User: I have a 64-residue minibinder for an archaeal ferritin-like diiron domain-containing protein.

Target: MEVVENLKEAIKGETEARKKYELFANKAEEERYKEIARLFRTISYAESIHIKNHLKALSKITESEADLNNIVSINEEEIKKKVDSTRNNLIQSISGETYEFKKMYKSFMKNAQKEEIFLAEFTFELARGAEKIHSKLFIDYLKKLDKDKAIEDIDLYMCEICGNVELREPPDVCPNCDHDKRFFKKM

Starting binder: MELSEEERAFRKALRRVFELFLDISYGEEGASREEAAEIADSIADLFEKGRIKEARRALRKLFF

Computed backbone of the complex, before any changes:
């Protein structure tokens, strides 16, 4: 099934992104961009949510317990080489998130629809919606950095179902996954 | 009543989802047993009213 390979590819990409954003958060902290560091940590955690959902779908489709360690082996040294200035890290992040929602997940959803595998379609759909939101946030933060504007110290809330990120307060219903606001975690 | 191609596809998916629903509620993660039952009732209501896209979103909540 092409969809099984799509799930494995997504899990690998999300695992690499999770590690990369963790390192970008550390770099932002070193450069004294605490609010940007918080954004990177929040979105790194959101990637864990995508991984969990993809593994759940994969396990049900293959009728076996999917194990992250058996699917993915990331090259941490290669990822460390991508760490640059916080400004460039934001640019990299925008490019990666935009590719994911505009191309990768769009394609994977089409395959899931063609193969009539709704579990895969659903998990790809949830991740895609979250990645679109992540890309917008990275763009907004980059703009503020470039205009030498102080980034406001605001609370971030992340939906533990889908990885959507909201500013200041959670909405009554997550606009990405439709779940109640109780699933939002204050970051 | 005549079923559209979209409605037939949804009914097929819903049947497979109910088969998996028993497995998912075994784990009790995401949605409680009561919440799952409420979602299932909502799906039936939305489907009867021809609100297929909303029914699909409700179905998604049973898994995630």
């Amino acid at each position: 099934m092409e969809v099984v390979e799509n799930l494995k590819e997504a899990i690998k990409g999300e695992t690499e992104a999770r590690k990369k954003y963790e390192l970008f958060a550390n770099k932002a902290e070193e450069e004294r961009y605490k609010e940007i560091a918080r954004l990177f940590r929040t979105i790194s955690y959101a990637e864990s949510i995508h991984i969990k959902n993809h593994l759940k779908a994969l396990s049900k489709i293959t009728e076996s317990e999917a194990d992250l360690n058996n699917i993915v082996s990331i090259n941490e040294e290669e990822i460390k080489k991508k760490v640059d200035s916080t400004r460039n890290n934001l640019i990299q992040s925008i490019s990666g998130e935009t590719y994911e929602f505009k191309k990768m997940y769009k394609s994977f959803m089409k395959n899931a629809q063609k193969e009539e595998i709704f579990l895969a379609e659903f998990t790809f759909e949830l991740a895609r919606g979250a990645e679109k939101i992540h890309s917008k946030l990275f763009i907004d933060y980059l703009k503020k950095l470039d205009k030498d504007k102080a980034i406001e110290d605001i609370d971030l809330y992340m939906c533990e179902i889908c990885g959507n990120v909201e500013l200041r307060e959670p909405p009554d219903v997550c606009p990405n996954c439709d779940h109640d606001k109780r699933f939002f975690k204050k970051m | 009543m005549e079923l559209s191609e979209e409605e037939r596809a949804f009914r097929k998916a819903l049947r497979r989802v109910f088969e998996l629903f028993l497995d998912i509620s075994y784990g009790e993660e995401g949605a409680s047993r009561e919440e799952a039952a409420e979602i299932a009732d909502s799906i039936a209501d939305l489907f009867e009213k021809g609100r297929i896209k909303e029914a699909r979103r409700a179905l998604r909540k049973l898994f995630f």

How does it sit?

Advisor: The structures are computed, not measured, as is every judgment that a swap strengthens, weakens or preserves binding. The binder's first and fourth helices and its tail cover a hydrophobic patch formed by target Phe118, Leu119, Phe122 and Leu126. At the rim, binder Arg56, Arg57 and Arg60 pair with acids among target Glu121, Glu125 and Asp178. Residues not marked as the target's are the binder's.

User: Are Leu20 to Tyr and Glu35 to Gln likely to hurt the interaction? Leu20 rests on target Leu119, and Glu35 has no steady partner.

Advisor: No, predicted binding stays about the same. Neither new residue holds a contact, so the Leu119 packing seems dispensable. The starting design remains the parent sequence.

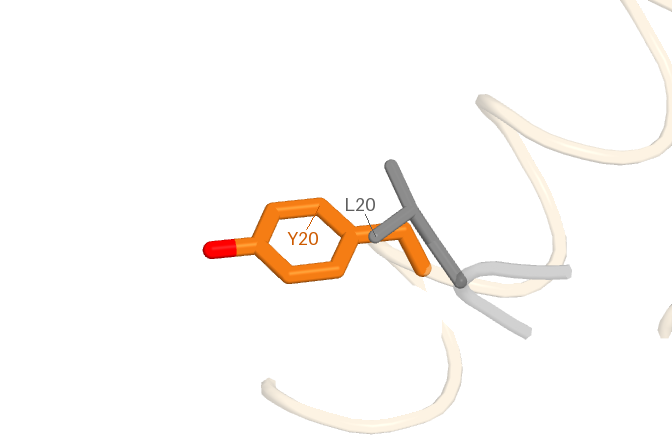
Leu20 to Tyr, with no target residue near enough to draw; close-ups show old side chains gray, new ones orange and target residues blue. In every panel, a dashed line is a polar contact in that particular model; the text counts only contacts that most of the models share.

User: I need at least the parent's predicted binding. Does a variant with Val17 to Asn, Leu22 to Val and Ala31 to Leu clear that bar? Only Val17 touches the target, at Phe118.

Advisor: Yes, it is predicted to surpass it and becomes the parent sequence. Asn17 and Val22 make no steady contact, but Leu31 reaches target His179, while Phe10 and Leu59 settle on target Phe118. That packing may help, though no single swap can be credited.

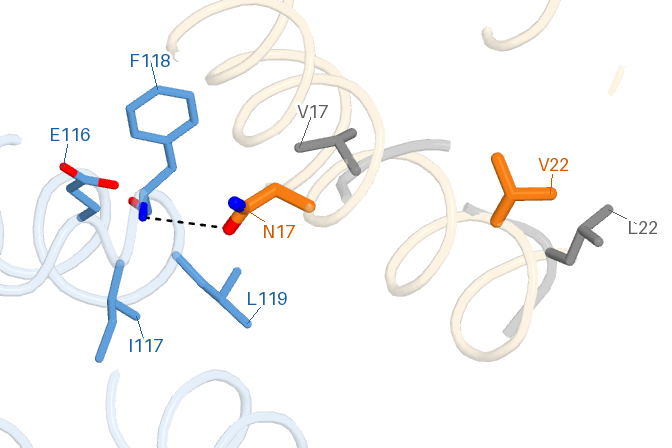
Val17 to Asn and Leu22 to Val, with target Glu116, Ile117, Phe118 and Leu119.

User: How should Leu20 to Gly with Phe64 to Asn rank? Leu20 now grazes target Lys60, and Phe64 lies against target Asn53, Leu119, Phe122, Thr123 and Leu126.

Advisor: Far below the parent in the predictions, with no reliable pose. A small amide probably cannot replace the ring on that hydrophobic patch, and glycine may also loosen the first helix.

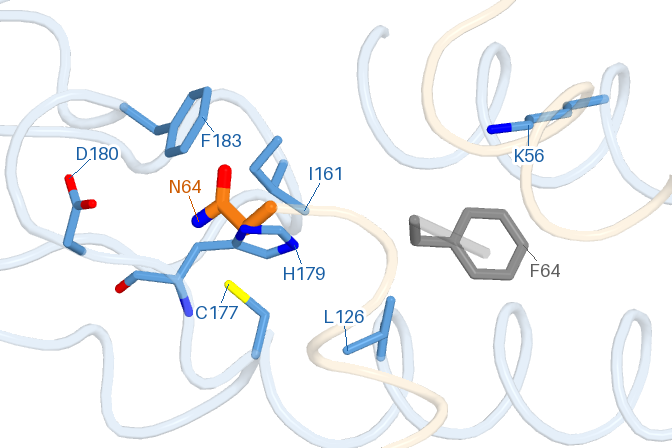
Phe64 to Asn laid onto the earlier pose, near target Lys56, Leu126 and His179.

User: Do Leu20 to Lys and Gly30 to Ser impair predicted binding? Leu20 only brushes target Lys60, and Gly30 target Arg182 and Phe183.

Advisor: No, predicted binding improves, and both carry forward. Lys20 hydrogen-bonds to the backbone of target Ile61. Ser30 packs against target Phe183 and bonds through its backbone to target Arg182. Either swap could help secure the interface's edges.

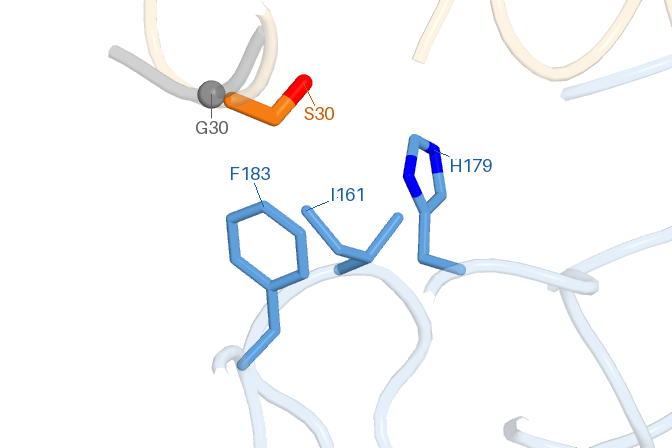
Gly30 to Ser, with target Ile161, His179 and Phe183.

User: Is a variant with Leu14 to Glu, Leu31 to Phe and Arg56 to Asn predicted to bind less or more avidly? Leu14 meets target Phe118, and Leu31 target His179. Arg56 lies on target Phe122 and pairs with target Glu121 and Glu125.

Advisor: Far less avidly, by prediction, and no dependable pose emerges. Asparagine lacks arginine's charge and reach, and glutamate suits an aromatic neighbor poorly, but the causes cannot be separated.

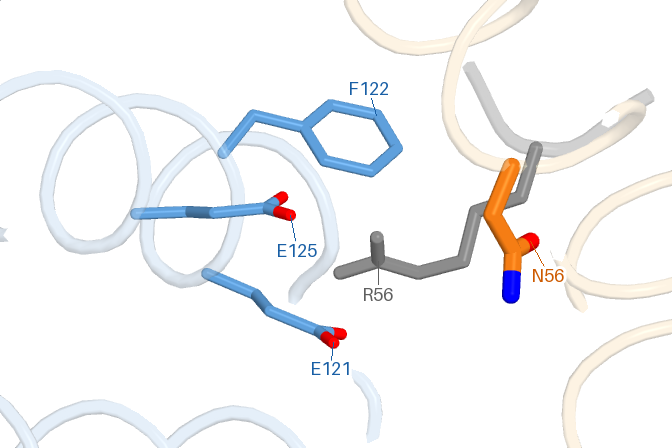
Arg56 to Asn, with target Glu121, Phe122 and Glu125.

User: Is computed binding lower or higher after Ala13 to Lys and Asn17 to Leu? Ala13 sits against target Glu116 and Phe118. Asn17 now bonds to their backbones and touches that ring.

Advisor: Predicted binding is lower. Lys13 forms a salt bridge with target Glu116 and Leu17 packs on target Phe118, but the backbone bonds vanish, as do the contacts of Leu14 and Ser30. Bulkier residues may unseat the helix.

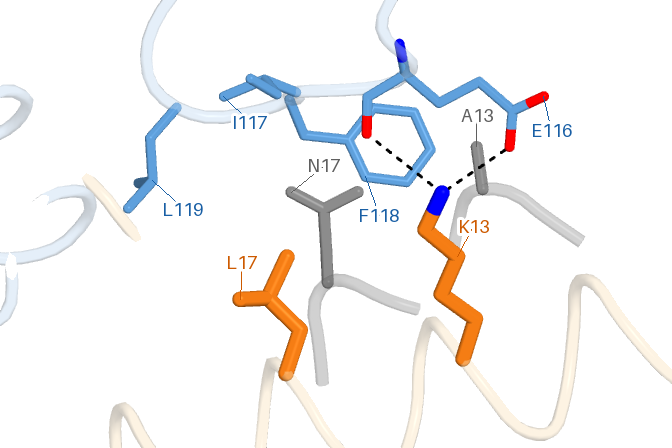
Asn17 to Leu and Ala13 to Lys, with target Glu116, Ile117, Phe118 and Leu119.

User: Would Glu35 to Leu hurt? Glu35 now pairs with target Arg182, close to the like-charged target Asp180.

Advisor: Yes, it is predicted to. Leu35 finds no partner, and Ser30 and Leu31 lose their contacts. The salt bridge probably steadies that loop. It was absent in the starting design, which may explain why glutamine was tolerated there.

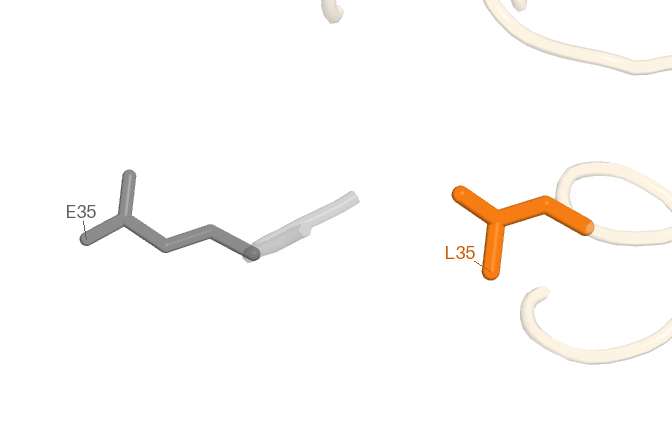
Glu35 to Leu, with no target residue near enough to draw.

User: Does Arg60 to Lys at least match the parent? Arg60 lies across target Phe122 and Leu126, pairs with target Glu125 and Asp178, and bonds to the backbone of target Asn176.

Advisor: It is predicted to far surpass it and becomes the parent sequence. Lys60 keeps the packing and the Glu125 bridge but drops the rest. Elsewhere Asn17 lets go, while Glu6 bonds to target Gln113, Phe21 meets target Phe118, and Lys61's backbone bonds to target His179. The slimmer tip may let the whole binder seat better.

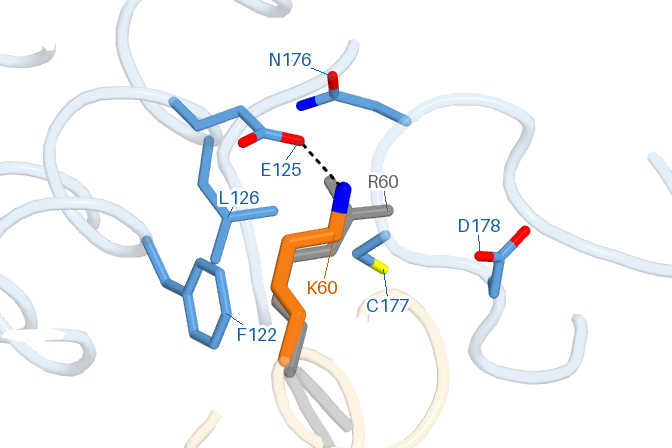
Arg60 to Lys, with target Phe122, Glu125, Leu126, Asn176 and Asp178.

User: Where does a variant with Lys20 to Ala, Gly27 to Glu and Arg33 to Pro rank? None of those positions now has a steady target contact.

Advisor: Its predicted binding is far below the parent's. Glu27 gains a salt bridge to target Lys60, but Glu6 and Phe21 lose their contacts, and Tyr26 its backbone bond to target Lys56. Replacing glycine or adding proline could reshape the binder.

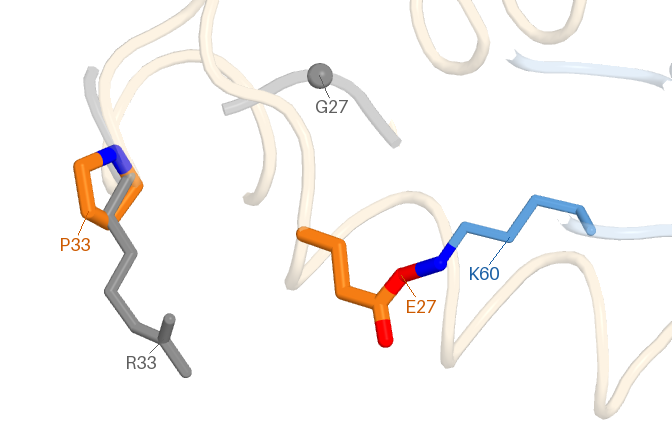
Gly27 to Glu and Arg33 to Pro, with target Lys60.

User: Are Ala13 to Asp, Leu14 to Met and Phe21 to Trp expected to impair binding? All touch target Phe118, Leu14 only faintly, and Ala13 also meets target Glu116.

Advisor: Yes, predicted binding suffers badly. Asp13 keeps only target Phe118, Met14 makes no steady contact, and Trp21 spans target Phe118 and Leu119, a residue Tyr26 no longer reaches. Crowding is plausible, as is repulsion between Asp13 and target Glu116.

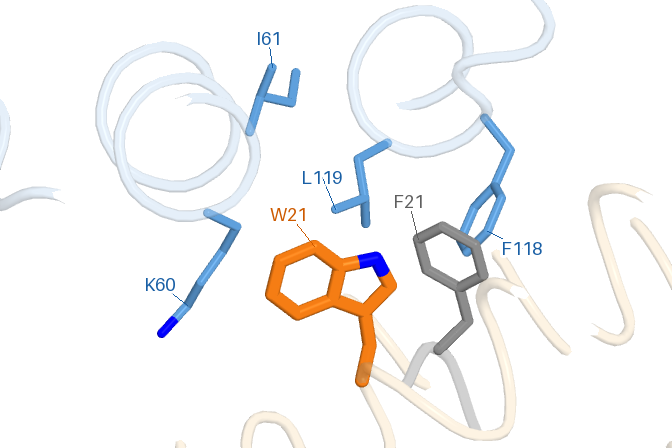
Phe21 to Trp, with target Lys60, Ile61, Phe118 and Leu119.

User: With Glu5 to Pro, Ile24 to Asp and Ser32 to Pro, is the variant expected to bind less or more avidly? None holds a target contact.

Advisor: Much less avidly, the predictions say. Asp24 skims target Lys60 and Pro32 target Arg182, while the Glu6, Phe21 and Tyr26 contacts with target Gln113, Phe118 and Lys56 disappear. The binder's own shape may be disturbed.

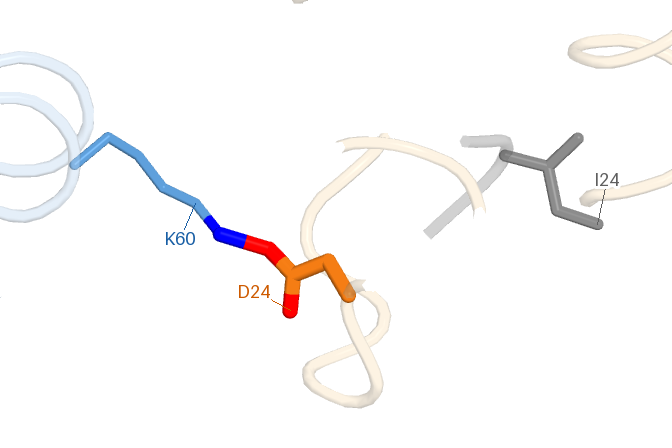
Ile24 to Asp, with target Lys60.

User: Is modelled binding lower or higher after just Ile24 to Asp, at that non-contacting position?

Advisor: It is predicted to be far lower, so the prolines are not needed for a large loss. Asp24 again skims target Lys60, and the Glu6 and Tyr26 bonds break. Isoleucine may support the second helix in a way aspartate cannot.

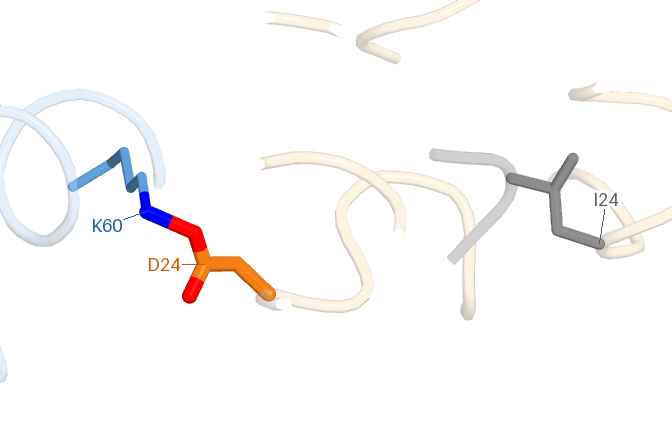
Ile24 to Asp as a lone swap, with target Lys60.

User: Are Ser32 to Pro and Leu59 to Phe likely to hurt? Ser32 has no partner, and Leu59 nestles against target Phe118 and Phe122.

Advisor: Yes, predicted binding drops. Pro32 grazes target Arg182, and Phe59 trades target Phe118 for Leu119 while keeping Phe122. Asn17 re-engages, but Glu6, Phe21 and Tyr26 lose contacts, suggesting a shifted pose.

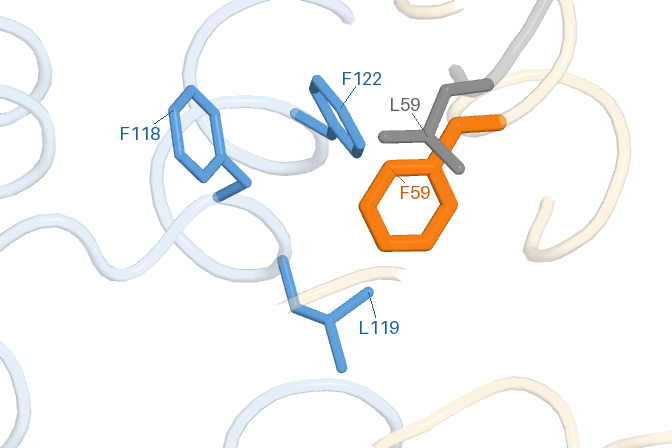
Leu59 to Phe, with target Phe118, Leu119 and Phe122.

User: Does combining Ile24 to Asp with Leu59 to Phe, away from the target and against its rings respectively, meet the parent's standard?

Advisor: No, it is predicted to fall short. Asp24 has no partner, and Phe59 again meets target Leu119 and Phe122. The contacts do not explain why the loss is milder than with Asp24 alone.

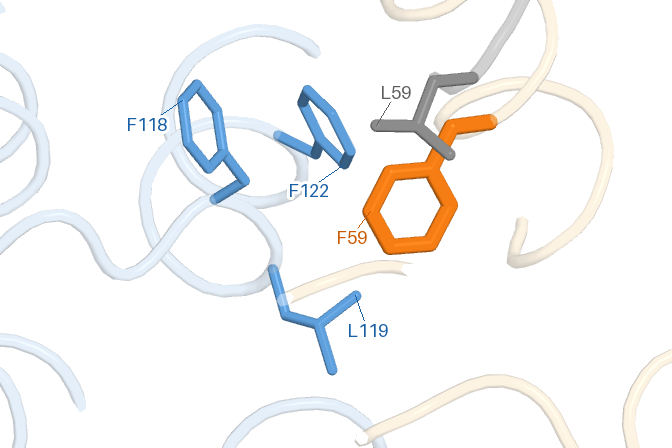
Leu59 to Phe in the Asp24 variant, with target Phe118, Leu119 and Phe122.

User: How does Leu59 to Phe rank alongside Glu28 to Gly? Glu28 has no steady target contact.

Advisor: Far below the parent in predicted binding. Gly28 adds no contact and may loosen its helix. Phe59 touches both target rings here, so reaching them is apparently not enough.

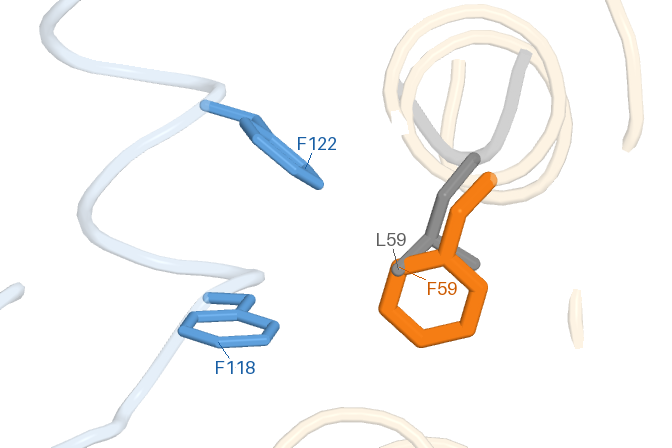
Leu59 to Phe in the Gly28 variant, with target Phe118 and Phe122.

User: Does Leu59 to Phe by itself, against those same rings, impair predicted binding?

Advisor: Yes, severely in the predictions. Phe59 keeps only target Phe122, and Glu6, Phe21 and Tyr26 again lose contacts. Every Phe59 variant falls short, suggesting that a rigid ring fits this space less well than leucine.

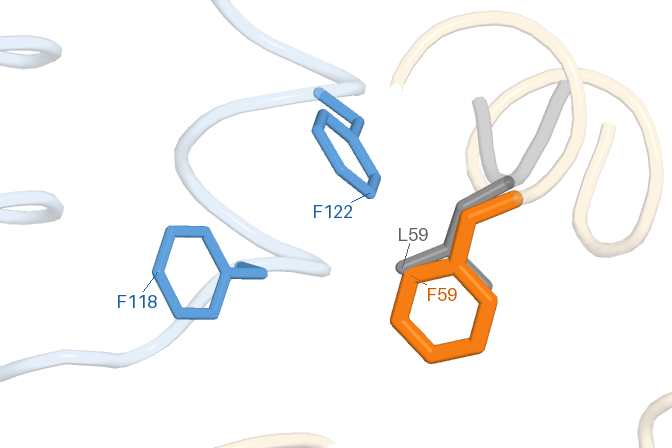
Leu59 to Phe as a lone swap, with target Phe118 and Phe122.

User: Is the Ala36 to Gln variant predicted to bind less or more avidly? Ala36 has no steady target contact.

Advisor: Less avidly, as modelled. Gln36 has no partner either, yet the same Glu6, Phe21 and Tyr26 contacts go and Asn17 re-engages. The local contacts offer no explanation.

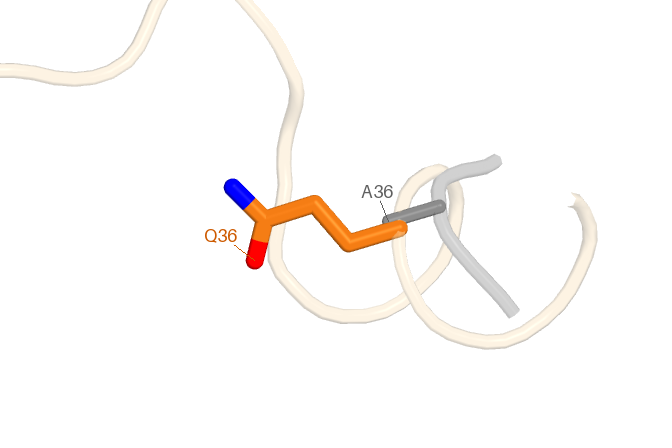
Ala36 to Gln, with no target residue near enough to draw.

User: Is expected binding lower or higher after Phe63 to Ala? Its ring packs against target Phe118, Leu119 and Phe122, and its backbone bonds to target Lys56.

Advisor: Predicted binding is far lower. Ala63 keeps the backbone bond but none of the packing, probably leaving a hollow at the center of the interface.

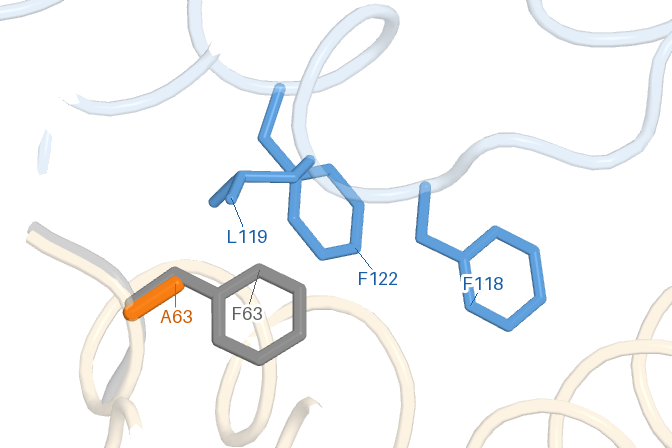
Phe63 to Ala, with target Phe118, Leu119 and Phe122.

User: Which design comes out best overall?

Advisor: The one carrying Val17 to Asn, Leu20 to Lys, Leu22 to Val, Gly30 to Ser, Ala31 to Leu and Arg60 to Lys. It is predicted to bind far better than the start, with a confidently modelled interface.

Final binder: MELSEEERAFRKALRRNFEKFVDISYGEESLSREEAAEIADSIADLFEKGRIKEARRALKKLFF

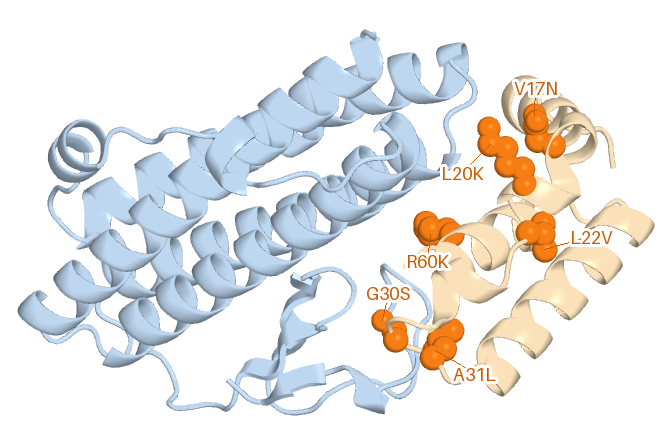
The final complex, with the target pale blue, the binder pale orange and side chains that differ from the start as orange spheres.

User: What does this target want from a binder?

Advisor: The predictions favor close hydrophobic cover of target Phe118, Leu119, Phe122 and Leu126. That means an aromatic ring at binder position 63, leucine at 59, and probably phenylalanine at 64 and 21, though those were changed only alongside other swaps.

At the rim, they favor lysine over arginine at 60 facing target Glu125, probably arginine at 56 facing target Glu121 and Glu125, and glutamate at 35 facing target Arg182. Ser30 and Leu31 extend the contact to target His179 and Phe183.

They disfavor shrinking Phe63, enlarging Leu59 to phenylalanine and, less certainly, adding bulk or charge at Ala13. They also disfavor aspartate at 24 and glutamine at 36, so even positions without a target contact need care.